# Side-chain swaps in a nanobody against a Streptomyces restriction endonuclease

Target, a Streptomyces restriction endonuclease: MSATGFEQACAELLARDGFRRPKRVGGAGDLGVDITVRDDEERLLIVQCKQYQSPVGSGHVQKFNGTARPHHGADLPIMIALNGFTQPAIDFAQHHQLILMGRPELKRWAHGEHLYDVLGIQSTTR

Starting nanobody, numbered sequentially along the chain: DVQLVESGGGSVQAGGSLRLSCAASGKSLSDIGFGWFRQAPGKEREGVAAGNFKKRLVYYADSVKGRFTVSLDNAENTVYLQMNSLKPEDTALYYCAASGDRFQLYPVEGLFDYWGQGTQVTVSS

The predicted pose of the binder on its target:
């Protein structure tokens, strides 16, 4: 699957789950944001997709941290890596409240679970 | 500057319910990150739920998802943890925590600046 095909598959899963107003964006100067969508409460999801053959390292996660909330105002900054993340990347993401999705999460998502269920997140109406 | 006081702990038989309360002073809980943690005897303290009511998102640990619910009473500046279908494994000292103005979705202990004293929950079989 090509990198563009991977991004398209993720965008289709977001649409399946009812996320609205998708934009496929090219990162200016390698900012790396691939998809923006909003949920029913207008929360902004910023999604970056990586189809690297090796686990994504902390450097990529650090760059994402510098743009998703500060530049784009993300409520949910999500990085998706088909082949997972290194432990330093995971540790950094937890400390900075970034959402990482690897292959186990992608399998659940592709099999029909809503993204929020895969991530353990519930929306509150109050 | 933020003070947190838990209450509502107690003893209950398996299958029962309890509602914990965390009353805050100093800052509005609707504007800051919150977290619920628990520590069972002989175990490390673990995150149960976390989130931010301004963003209206709450994360739940897999072990409690579907059984525990977090809610906010803005008028009383109080967060509740409704615990249903309780199991002996839920026996622990439960703490509420707050993180100032930072966004919090995951219950990462080191990112919470303010902590309550804890309230004991005991679930017997």
């Amino acid at each position: 699957m090509s990198a563009t095909g991977f991004e398209q598959a993720c965008a289709e899963l977001l649409a399946r789950d009812g996320f609205r107003r998708p934009k496929r964006v090219g990162g200016a100067g390698d900012l790396g944001v691939d998809i923006t969508v909003r949920d029913d409460e207008e929360r902004l999801l910023i999604v970056q997709c990586k189809q690297y053959q090796s686990p994504v390292g902390s450097g990529h996660v650090q760059k994402f941290n510098g743009t998703a909330r500060p530049h784009h105002g993300a409520d949910l900054p999500i990085m998706i890596a088909l082949n997972g993340f290194t432990q330093p990347a995971i540790d950094f993401a937890q400390h900075h409240q970034l959402i990482l999705m690897g292959r186990p999460e992608l399998k659940r998502w592709a099999h029909g679970e809503h993204l929020y269920d895969v991530l353990g997140i519930q929306s509150t109406t109050r | 500057d933020v003070q947190l006081v838990e209450s509502g702990g107690g003893s209950v038989q398996a299958g029962g319910s309890l509602r914990l309360s965390c009353a805050a002073s100093g800052k509005s809980l609707s504007d800051i990150g919150f977290g619920w943690f628990r520590q069972a005897p002989g175990k490390e303290r673990e995150g149960v739920a976390a989130g931010n009511f301004k963003k209206r998102l709450v994360y739940y640990a897999d072990s409690v998802k579907g059984r525990f619910t977090v809610s906010l009473d803005n008028a009383e500046n109080t967060v509740y943890l409704q615990m249903n279908s309780l199991k002996p494994e839920d026996t622990a000292l439960y703490y509420c925590a707050a993180s100032g103005d930072r966004f919090q979705l995951y219950p990462v202990e080191g990112l919470f600046d303010y902590w309550g004293q804890g309230t004991q929950v005991t679930v017997s079989s």

All structures here are computed, and every effect on binding is a model's judgment of the predicted interface, not a measurement.

## Tyr106→Trp

What happens if Tyr106, in the binder's CDR3, grows into tryptophan?

Prediction: The swap is strongly deleterious. Tyrosine lies against target Gln97 and Ile99 and makes a backbone hydrogen bond with Gln97. With tryptophan, the model cannot place the nanobody reliably, perhaps because the double ring is too bulky. Tyr106 stays.

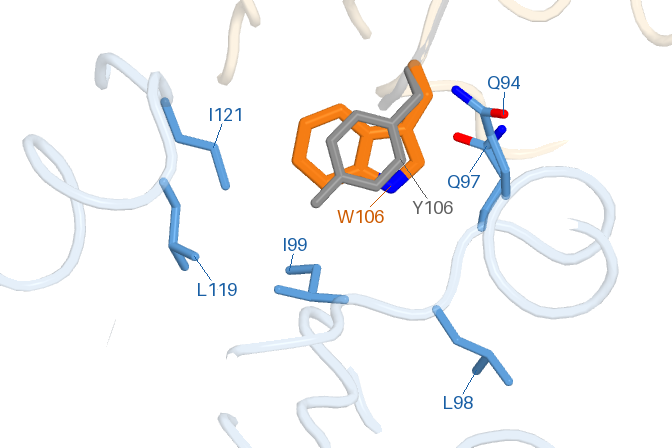
Tyr106→Trp near target Gln97 and Ile99, with the old side chain gray, the new one orange and target residues blue. The close-ups each come from a single predicted structure, whose polar contacts are dashed; the discussion ignores those that don't recur across predictions.

## Gly110→Ser

How does a small side chain at CDR3 position 110 fare?

Prediction: This mutant comes out ahead and becomes the best design so far. Glycine has no consistent target contact, while serine grazes target His95. So light a touch explains little; serine may also steady the loop by restricting its backbone.

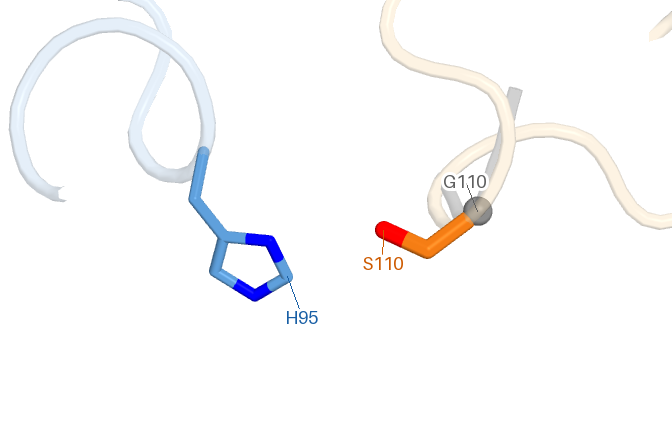
Gly110→Ser beside target His95.

## Val58→Ile/Phe103→Tyr

What comes of enlarging Val58 in CDR2 while adding a hydroxyl to Phe103 in CDR3?

Prediction: The pair is deleterious and is dropped. Ile58 keeps the backbone pairing with target Gln122 but loses valine's contact with Thr124. Tyr103 still rests on target Arg69, adds contact with Gln97 and hydrogen-bonds to the Asp75 backbone. New contacts do not guarantee improvement, and neither swap can be blamed alone.

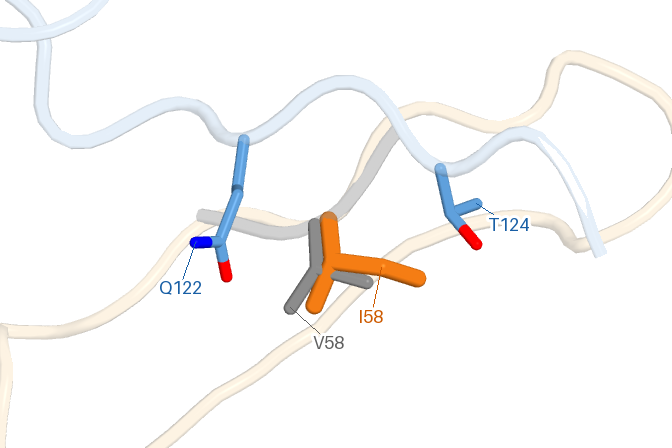
Val58→Ile with target Gln122 and Thr124.

## Tyr59→Asn

Suppose CDR2's Tyr59 becomes a small, polar asparagine?

Prediction: The mutant is far less likely to bind, and Tyr59 stays. The ring lies over target Gly120, and without it no dependable complex emerges. Glycine leaves its backbone exposed, a surface that a broad ring probably covers better than an amide.

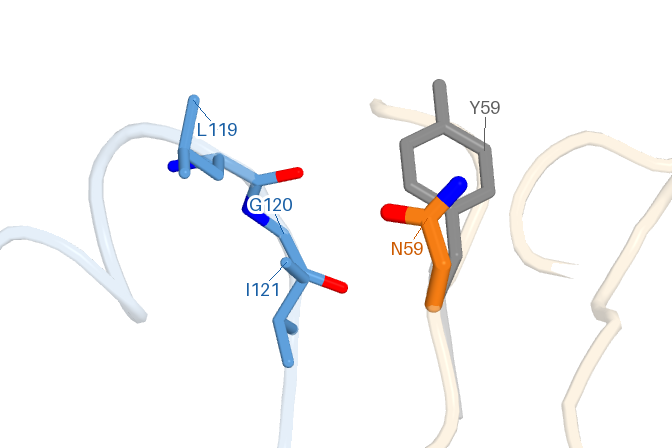
Tyr59→Asn near target Leu119, Gly120 and Ile121.

## Leu111→Arg

What does a positive charge do at CDR3 position 111?

Prediction: The swap is neutral and is not kept. Leucine leans on target His95 and Gln97. Arginine still meets Gln97 and hydrogen-bonds to the His95 backbone, apparently an even trade of packing for a polar bond.

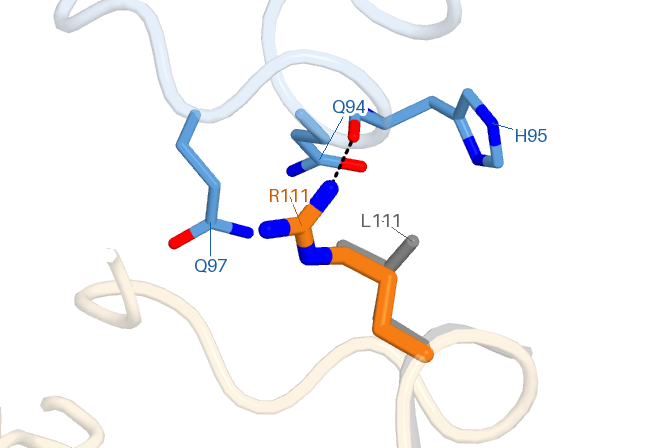
Leu111→Arg with target Gln94, His95 and Gln97.

## Arg56→Gln/Phe103→Tyr

And if CDR2's Arg56 loses its charge while Phe103 becomes tyrosine?

Prediction: This mutant falls far behind and is discarded. Gln56 retains backbone hydrogen bonding with target Arg43 and Thr124 and reaches Thr125, but the salt bridge to Glu41 is gone. Binder Val58 slips off target Thr124, and Tyr103 again bonds to the target's Asp75 backbone. The missing salt bridge is a plausible cause, though the pair does not isolate it.

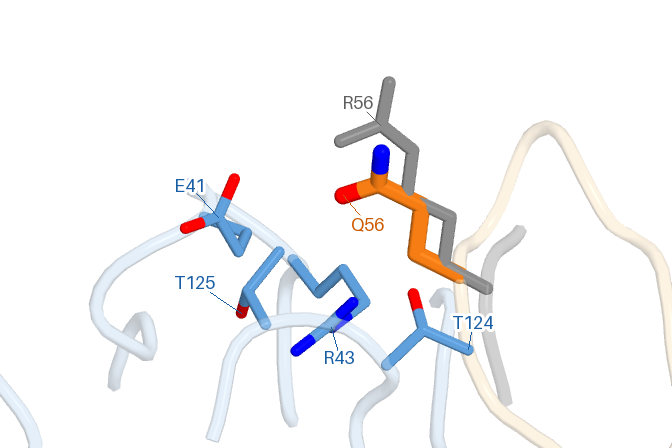
Arg56→Gln with target Glu41, Arg43, Thr124 and Thr125.

## Tyr106→Phe

How much does the hydroxyl of binder Tyr106 matter?

Prediction: Removing it is deleterious here, so tyrosine remains. Phenylalanine preserves both the backbone hydrogen bond and the packing against target Gln97 and Ile99, leaving the decline unexplained by the contacts.

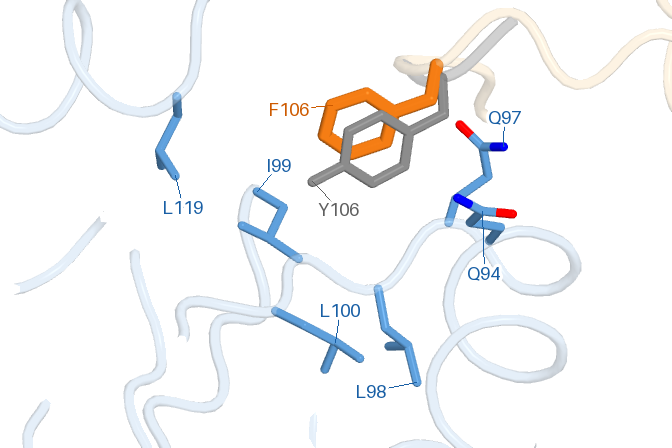
Tyr106→Phe near target Gln97, Leu98 and Ile99.

## Leu105→Ala

What follows from trimming CDR3's Leu105 to alanine?

Prediction: Binding becomes much less likely, and leucine is retained. It nestles against target Ile99 and Ile121 and makes a backbone hydrogen bond with Gln97. With alanine, the model finds no convincing placement, suggesting that a methyl group cannot fill this hydrophobic patch.

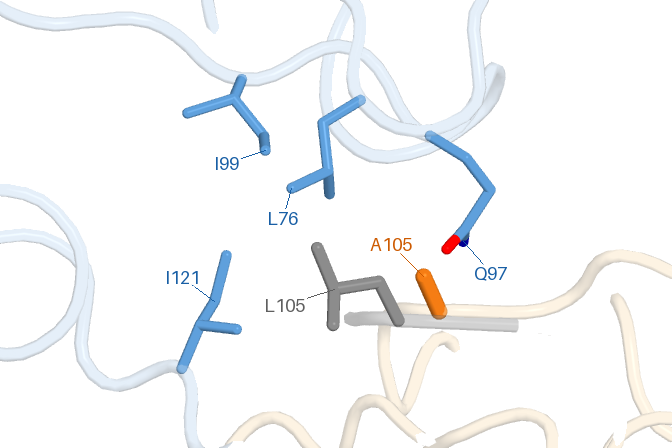
Leu105→Ala with target Leu76, Gln97, Ile99 and Ile121.

## Gln104→Ile

How does a branched hydrophobic residue compare with Gln104 in CDR3?

Prediction: Isoleucine is beneficial and joins Ser110 in the best design so far. Both old and new side chains merely brush target Gln97, so the contacts offer no explanation. An effect on loop shape is possible.

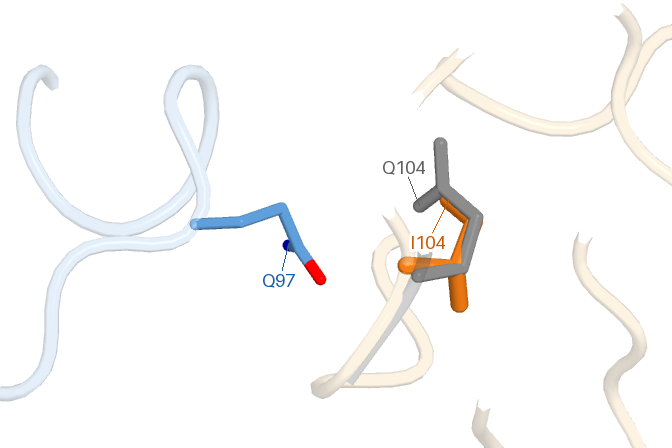
Gln104→Ile beside target Gln97.

## Phe53→Tyr/Ile104→Thr

What if hydroxyls arrive at both CDR2 position 53 and CDR3 position 104?

Prediction: The mutant comes out behind, and both swaps are dropped. Tyr53 loses phenylalanine's faint contact with target Thr124, while Thr104 skims Gln97 as isoleucine does. Binder Arg56 also leaves target Arg126, and binder Leu57 gains target Ser123. These small shifts do not single out a cause.

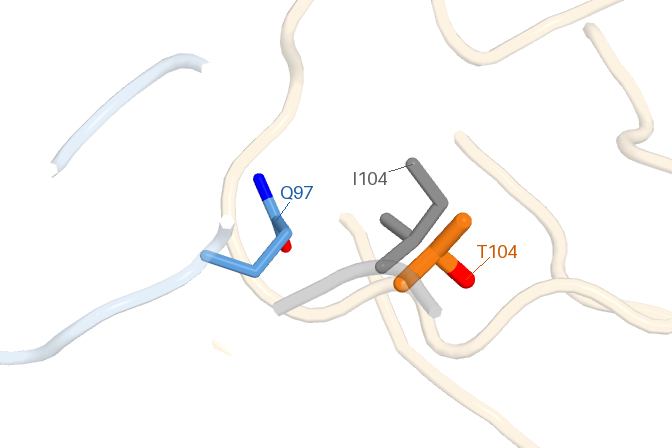
Ile104→Thr beside target Gln97.

## Tyr106→Asn

What about a short amide in place of binder Tyr106?

Prediction: Asparagine is deleterious and is not adopted. The backbone hydrogen bond with target Gln97 survives, but contact with Ile99 disappears, and the binder's neighboring Leu105 shifts from target Ile121 to Leu76. Asparagine is probably too small and polar to cover Ile99.

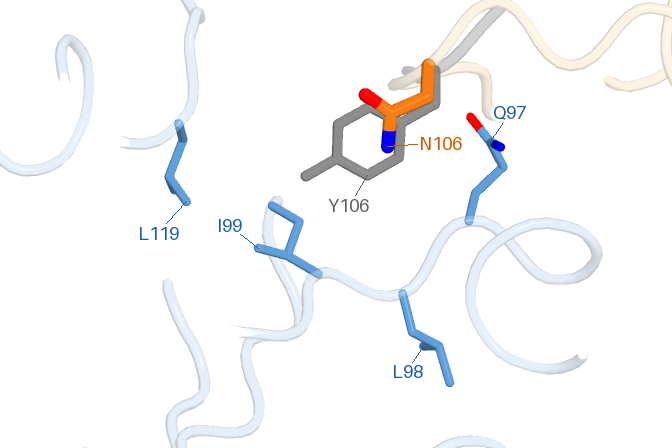
Tyr106→Asn near target Gln97, Leu98 and Ile99.

## Val58→Ile/Tyr106→Phe

How do these two conservative binder swaps behave together, with Ile104 present?

Prediction: The result is neutral, and neither is carried forward. Ile58 keeps valine's contacts with target Gln122 and Thr124, and Phe106 keeps tyrosine's with Gln97 and Ile99. Since Phe106 alone fell behind earlier, the value of the hydroxyl seems to depend on the surrounding sequence.

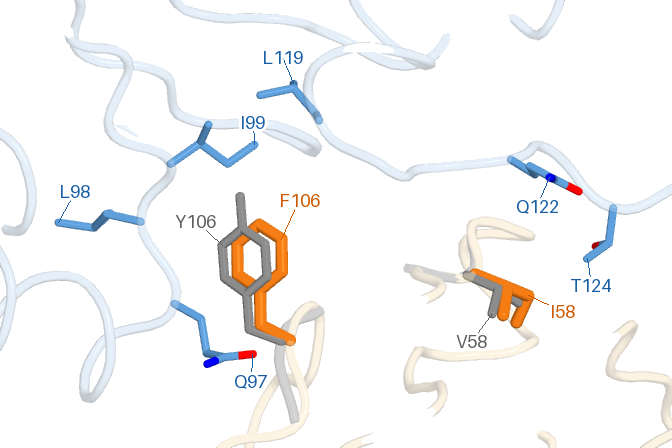
Val58→Ile/Tyr106→Phe with target Gln97, Ile99, Gln122 and Thr124.

## Gly100→Arg/Phe103→Asn

What happens when CDR3 gains an arginine at 100 and trades its ring at 103 for an amide?

Prediction: This mutant is more likely to bind and becomes the best design so far. Arg100, like glycine, has no persistent target contact. Asn103 stays against target Arg69 but lets go of Gln97. Binder Leu105 moves from target Ile121 to Leu76, and binder Arg56 leaves target Arg126. The contacts do not account for the gain, and the credit belongs to the pair.

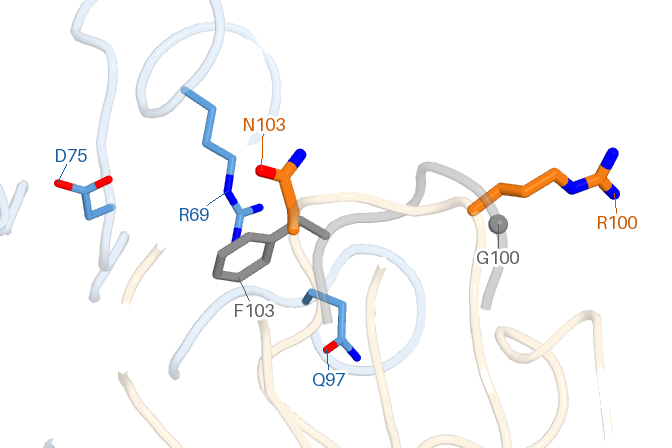
Gly100→Arg/Phe103→Asn with target Arg69, Asp75 and Gln97.

## Leu57→Tyr

How does an aromatic ring fare at CDR2 position 57?

Prediction: It is deleterious, so Leu57 stays. Leucine touches target Arg43 and Leu76, whereas tyrosine keeps only Leu76. Binder Lys55 also loses its backbone hydrogen bond with target Arg43, and binder Leu105 parts from target Leu76. Although binder Phe53 gains target Thr124, the larger ring appears to unsettle its neighbors.

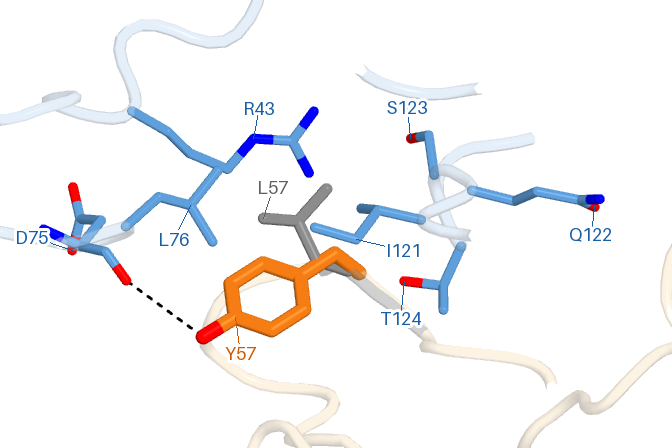
Leu57→Tyr near target Arg43, Leu76 and Ile121.

## Tyr59→Gln

What does glutamine, a longer amide than asparagine, do in place of binder Tyr59?

Prediction: The mutant comes out behind, and tyrosine is kept. Glutamine meets target Ile121 instead of covering Gly120. Both amides fall short here, which supports a preference for a flat ring.

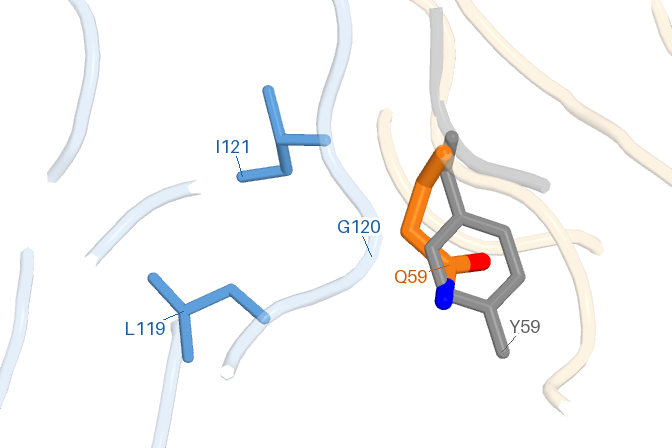
Tyr59→Gln near target Leu119, Gly120 and Ile121.

## What this target wants from a binder

The best design overall carries Gly100→Arg/Phe103→Asn/Gln104→Ile/Gly110→Ser. It comes out far ahead of the starting nanobody in the prediction, with a confidently modelled interface.

Final sequence: DVQLVESGGGSVQAGGSLRLSCAASGKSLSDIGFGWFRQAPGKEREGVAAGNFKKRLVYYADSVKGRFTVSLDNAENTVYLQMNSLKPEDTALYYCAASRDRNILYPVESLFDYWGQGTQVTVSS

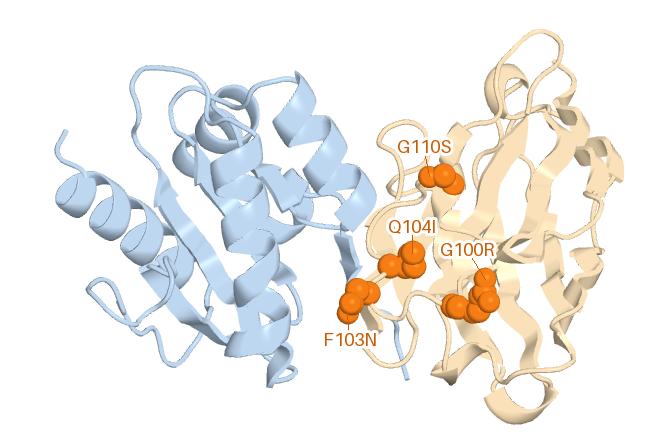
The final complex, with the target pale blue, the binder pale orange and side chains that differ from the start as orange spheres.

The predictions favor preserving the stretch from CDR2 into the framework, where binder Arg56, Val58 and Tyr60 pair backbones with target Thr124, Gln122 and Gly120. They favor leucine at binder position 57, against target Arg43 and Leu76, and tyrosine at 59, over Gly120. Positive charges at binder positions 56 and 65 form salt bridges with target Glu41 and Asp117, though neither was tested alone.

In CDR3, the predictions favor leucine at 105, on the hydrophobic surface of target Leu76 and Ile99, and a single aromatic ring at 106, preferably tyrosine, also against Ile99. Both make backbone hydrogen bonds with target Gln97. Binder position 111 accepts leucine or arginine. The modelled gains come from CDR3 positions with little or no target contact: serine at 110, isoleucine at 104, and arginine at 100 together with asparagine at 103.

The predictions disfavor shrinking binder Leu105, enlarging Leu57 to tyrosine or Tyr106 to tryptophan, and replacing Tyr59 or Tyr106 with an amide.